# Substitutions in a nanobody designed against a BolA family protein

The binder covers a surface of helices, strands and adjoining loops on the target, a BolA family protein from an unclassified Polynucleobacter. All structures and binding outcomes described here are computed predictions rather than measurements.

Target sequence: MDTSNSTSRNGRIDKYEVALKQALPIDSLKIEDESHLHAGHVGAQGGAGHYRIFIKTPAFNGLTRVQQHRLVYDALSAWMPDEIHALAIVIQ

Starting nanobody (VHH) sequence: QVQLVESGGGLVQPGGRLRLSCAASGFTFIIEYFQWYRQSPGTERELVAAIYVSSGRTDYGDSVKGRFTISRDNAKTTVYLEMNSLKPEDTATYYCSAKEGEWLYWGRGTQVTVSS

Predicted structure:
């Protein structure tokens, strides 16, 4: 077991991936927890984190950037803002 | 370091008005857009309004068009949501969000309750 990260944070990525795959037709998906790069940030108190999502999905076709980000938000909304303070979305 | 702090929520009667504020601080790069969304218990989050910083373009959710207005103070990184003709279905926690560079950030929310 990797003890360098919070166990709750590691379990978070798995459930976010499940939720995204259930909500969107995914061609590729990778989620990285970058919270350690933002430690001491006020919004990170209480375990909320910074996540980078690399995603390729045909569901983005024809949408504005706000609409594309909303599709990701809808899939992950149960964990915002309590677990997810910030998202970076890298569209592939 | 980045913070979004919402304020201005409260209890208001149907037909009333409120003005929400979102004070943004700690940003070091250009903010692309701000947005408001809301969520009631038992419902999904709903986009309420968005404003693109460089163009000033705004977008609204269908349920609030004509009643709500998003705006910003160019001299400060503060965003407002003017809410008019409030209805009980507008009762929700309202969250501010901002896109800076690659990152979307979220505030902790402010409660709006519309009830007689």

Numbering is sequential along each chain, not by an antibody scheme, and residues belong to the binder unless marked as the target's. Initially, CDR3 lies along the strand containing target Leu87, CDR1 and CDR2 meet the helix containing target Val66, and framework residues reach target Met80. Each round modifies the best design so far, called the template.

(1) With Tyr52His + Glu102Met, the binder is predicted to grip the target less well. In the template, CDR2 Tyr52 rests against target Val66, and CDR3 Glu102 forms a salt bridge with target Arg52. Histidine is smaller than tyrosine, and methionine cannot pair with a charge. Either could matter, but the variant cannot be placed reliably.

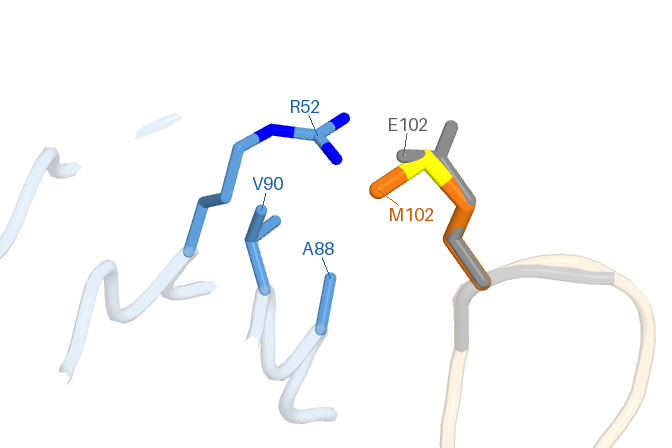
Glu102Met beside target Arg52, Ala88 and Val90, with the old side chain gray, the new one orange and target residues blue. Throughout, dashed lines are the polar contacts of just the one model drawn; the description keeps to bonds found in a majority of the models.

(2) Tyr52Asn + Ser97Pro + Glu102Tyr is flagged for a large predicted loss of affinity. The ring against target Val66 and the charge facing target Arg52 are both removed. Ser97, at the base of CDR3, only grazes target Tyr73, but proline there may distort the backbone. No dependable pose emerges to distinguish these explanations.

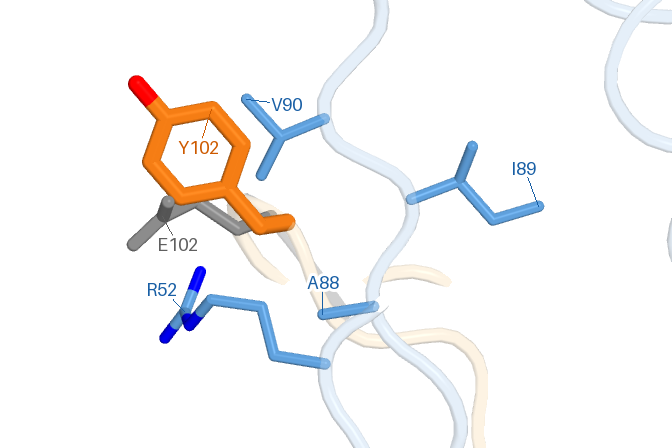
Glu102Tyr with target Arg52, Ala88, Ile89 and Val90.

(3) Once Tyr33Met + Leu104Phe + Tyr105Phe is introduced, the binder is expected to bind more loosely. CDR1 Tyr33 touches target Val66 and makes a hydrogen bond to target His69 that methionine is unlikely to replace. In CDR3, Leu104 lies against target Tyr73, and Tyr105 against target His85 and Ala86. The phenylalanines add bulk at 104 and remove a hydroxyl at 105, but their contacts are uncertain.

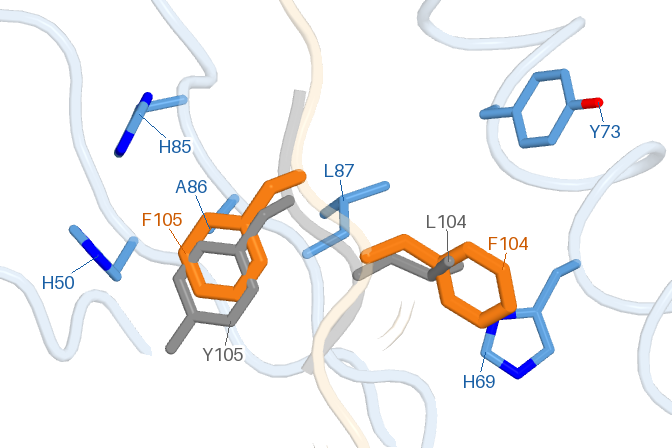
Leu104Phe + Tyr105Phe with target His69, Tyr73, His85 and Ala86.

(4) In the model, Glu32Asp + Trp103Met appears to leave the binder worse at binding. CDR1 Glu32 pairs with target Arg65, while CDR3 Trp103 spreads across target Glu34, His50, Tyr51 and Ala86 through Ala88. Aspartate keeps the charge with less reach, and methionine probably cannot cover the same broad patch, although the variant's pose is unresolved.

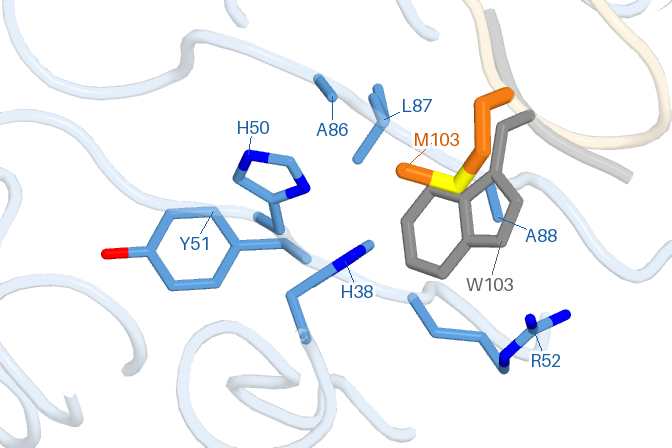
Trp103Met with target His50, Tyr51, Ala86, Leu87 and Ala88.

(5) For Tyr33Arg + Tyr105Gln, predicted binding worsens greatly. The rings that meet target Val66 and target His85 are both lost, and arginine brings positive charge toward a helix already bearing target Arg65 and Arg70. Poorer packing and repulsion are plausible causes, with no trustworthy complex to confirm them.

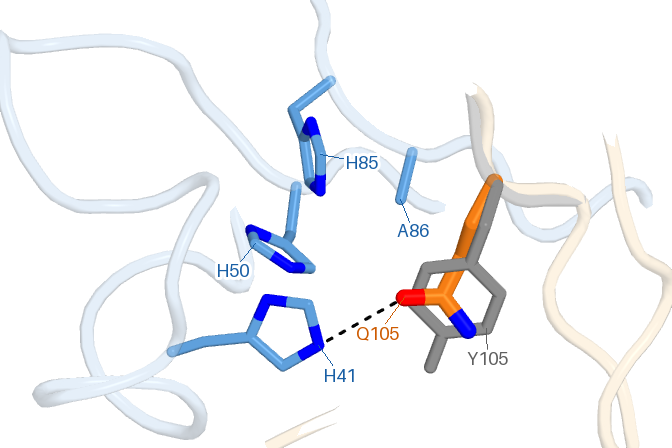
Tyr105Gln with target His41, His50, His85 and Ala86.

(6) Swapped into the template, Gln35Glu + Lys99Leu boosts predicted binding. CDR1 Gln35 hardly reaches the target, whereas Glu35 forms a salt bridge with target Arg70 and a hydrogen bond to target Tyr73. In CDR3, Leu99 keeps the lysine's contact with target His69 while removing a positive charge near target Arg65. Framework Trp106 also gains contacts with target Pro81, Ile84 and Leu87. Both substitutions seem to suit the basic helix, and they enter the template together.

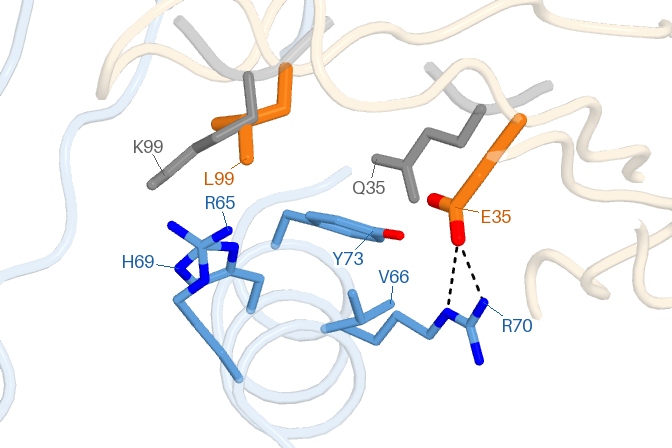
Gln35Glu + Lys99Leu with target Arg65, His69, Arg70 and Tyr73.

(7) With Glu32Trp + Trp103Val + Leu104Ile, the modelled grip is far weaker. Tryptophan cannot maintain the salt bridge to target Arg65, and valine offers the target's strands much less surface than Trp103. Isoleucine adds branching beside the backbone that hydrogen-bonds to target Leu87. The variant has no reliable placement, and the three effects cannot be separated.

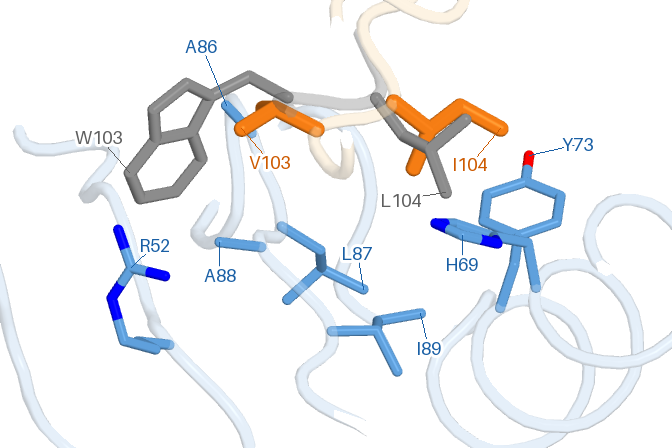
Trp103Val + Leu104Ile with target Tyr73, Ala86, Leu87 and Ala88.

(8) Phe29Ser + Glu100Gly + Leu104Thr is flagged for a predicted gain in affinity. Thr104 retains leucine's packing against target Tyr73 and its backbone hydrogen bond with target Leu87, and adds a hydrogen bond to that tyrosine. Trp106 gains a backbone pairing with target His85, while some packing is lost, including Leu99 against target His69. Neither CDR1 position 29 nor CDR3 position 100 touches the target steadily, before or after, but either could influence loop shape. All three substitutions are carried forward.

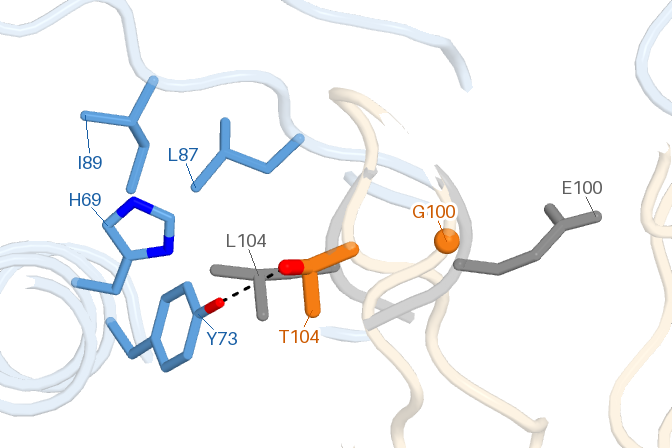
Leu104Thr + Glu100Gly with target His69, Tyr73, Leu87 and Ile89.

(9) Once Tyr33Lys + Thr104Lys is introduced, computed binding is much looser. Long, positively charged side chains replace the ring on target Val66 and the small hydroxyl-bearing residue on target Tyr73. They probably fit poorly beside the arginine-bearing helix, though their actual contacts cannot be assigned.

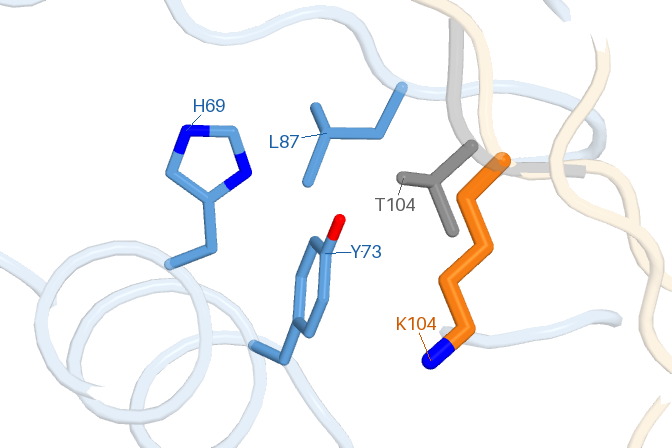
Thr104Lys with target His69, Tyr73 and Leu87.

(10) In the model, Glu102His + Thr104Leu + Tyr105Phe appears to leave the binder far worse at binding. CDR3 gives up the acid facing target Arg52, the threonine hydroxyl beside target Tyr73 and the hydroxyl of the ring on target His85. No convincing pose results. Earlier templates accommodate Leu104, so that reversion alone seems an incomplete explanation.

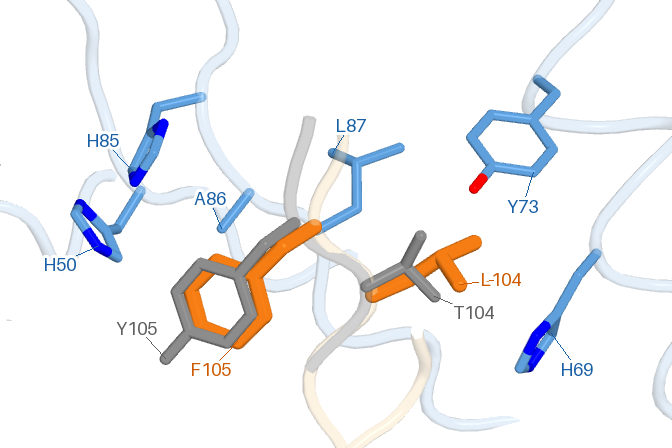
Thr104Leu + Tyr105Phe with target Tyr73, His85, Ala86 and Leu87.

(11) For Tyr33Pro, predicted binding worsens sharply. Proline still touches target Val66, but neighbouring Glu32 loses its salt bridge with target Arg65, suggesting that the constrained backbone reshapes CDR1. New hydrogen bonds from Thr104 to target His69 and from Trp106 to target His85 do not compensate.

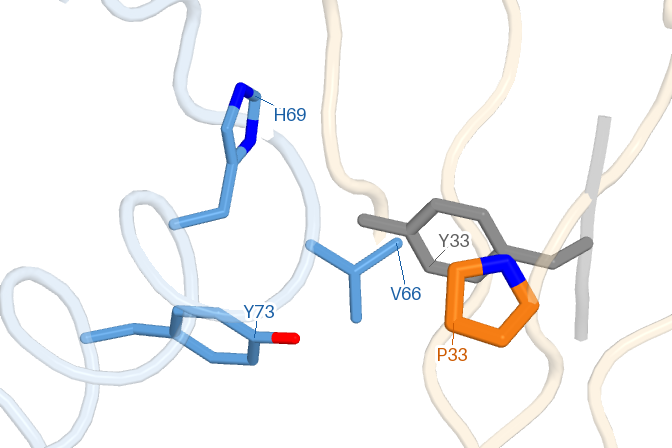
Tyr33Pro with target Val66, His69 and Tyr73.

(12) Swapped into the template, Glu35Gln + Thr104Asn impairs predicted binding. Asn104 reproduces threonine's contacts with target Tyr73 and Leu87, whereas Gln35 loses the salt bridge with target Arg70 and merely brushes target Val66. Framework Glu44 also comes near the like-charged target Asp74. The missing salt bridge is the likeliest cause, although it is not tested alone.

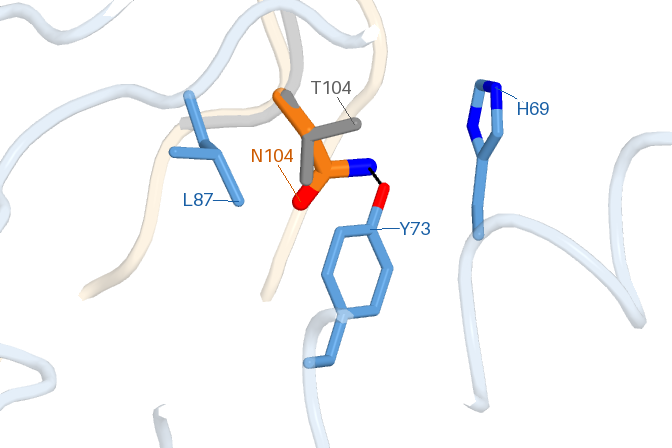
Thr104Asn with target His69, Tyr73 and Leu87.

(13) With Tyr52Phe, the binder is predicted to grip the target better. In this template Tyr52 only skims target Val66 and Arg70, while phenylalanine settles against the valine. CDR2 Asp59 gains a salt bridge with target Arg70, and Gln1 leaves target His41. Removing the hydroxyl while keeping the ring plausibly suits this nonpolar contact. Phe52 joins the template.

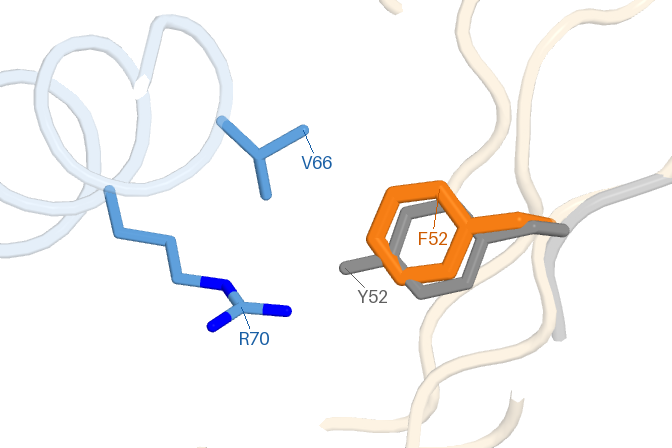
Tyr52Phe with target Val66 and Arg70.

(14) Glu35Thr + Leu99Ile is flagged for a large predicted drop in affinity. Short, neutral Thr35 loses the salt bridge to target Arg70 and finds no steady partner, while Ile99, like leucine, makes only glancing contact. Tyr33 loses a hydrogen bond to target Tyr73, and framework Arg45 no longer packs against target Ser77 and Met80. New hydrogen bonds to target Arg65, His69 and His85 suggest a shifted interface that fails to offset these losses.

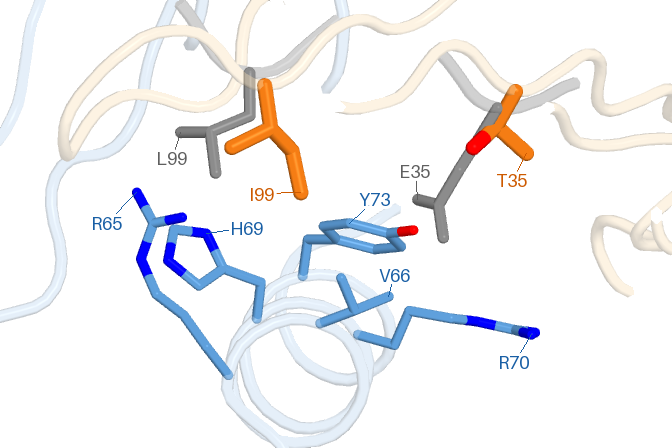
Glu35Thr + Leu99Ile with target Arg65, Val66, His69 and Arg70.

(15) Once Glu32Phe is introduced, the binder is expected to bind far more loosely. The salt bridge with target Arg65 disappears, and phenylalanine makes no lasting contact in its place. With no other substitution involved, this is the clearest sign that the charge pair matters.

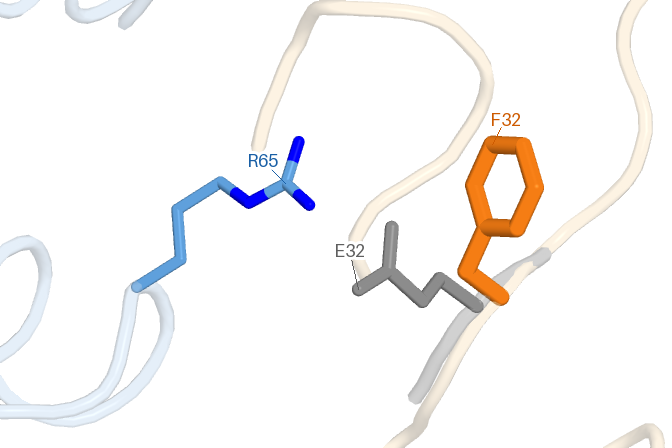
Glu32Phe with target Arg65.

(16) In the model, Glu32Arg + Leu99Thr + Tyr105Arg appears to leave the binder much worse at binding. Arg32 reverses the charge facing target Arg65, Arg105 replaces the ring on target His85 and Ala86, and Thr99 alters a marginal contact. Repulsion and lost packing are reasonable inferences, but the bound arrangement is uncertain.

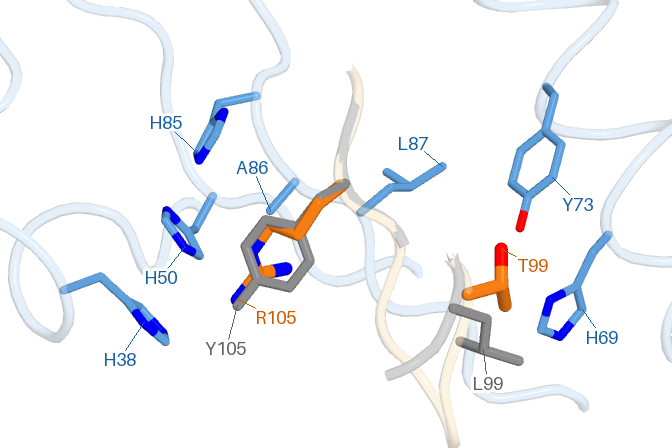
Tyr105Arg + Leu99Thr, laid onto the template's pose, with target His69, Tyr73, His85 and Ala86.

The best design is that of round 13, carrying Phe29Ser + Gln35Glu + Tyr52Phe + Lys99Leu + Glu100Gly + Leu104Thr. It is predicted to bind far better than the starting nanobody, and its interface is modelled with confidence.

Final sequence: QVQLVESGGGLVQPGGRLRLSCAASGFTSIIEYFEWYRQSPGTERELVAAIFVSSGRTDYGDSVKGRFTISRDNAKTTVYLEMNSLKPEDTATYYCSALGGEWTYWGRGTQVTVSS

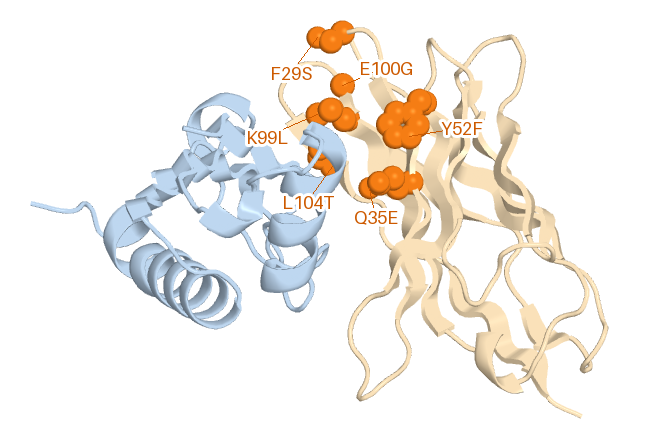
The final complex, with the target pale blue, the binder pale orange and side chains that differ from the start as orange spheres.

Against this target, the predictions favor acidic side chains facing the arginines: Glu32 for target Arg65, Glu35 and Asp59 for target Arg70, and Glu102 for target Arg52. They favor aromatic rings at 33 and 52 against target Val66, with phenylalanine preferred at 52, and neutral leucine at 99. In CDR3, they favor broad Trp103 over the strands, small polar Thr104 bonded to target Tyr73 and the backbone of target Leu87, and Tyr105 against target His85 and Ala86. Framework Arg45 and Trp106, never varied, complete the interface around target Met80.

The predictions disfavor removing the acids, shrinking Trp103, placing proline at 33, and putting positive charge at 32, 33, 99, 104 or 105. Only Tyr33Pro, Tyr52Phe and Glu32Phe are tested singly, so the other preferences are more tentative.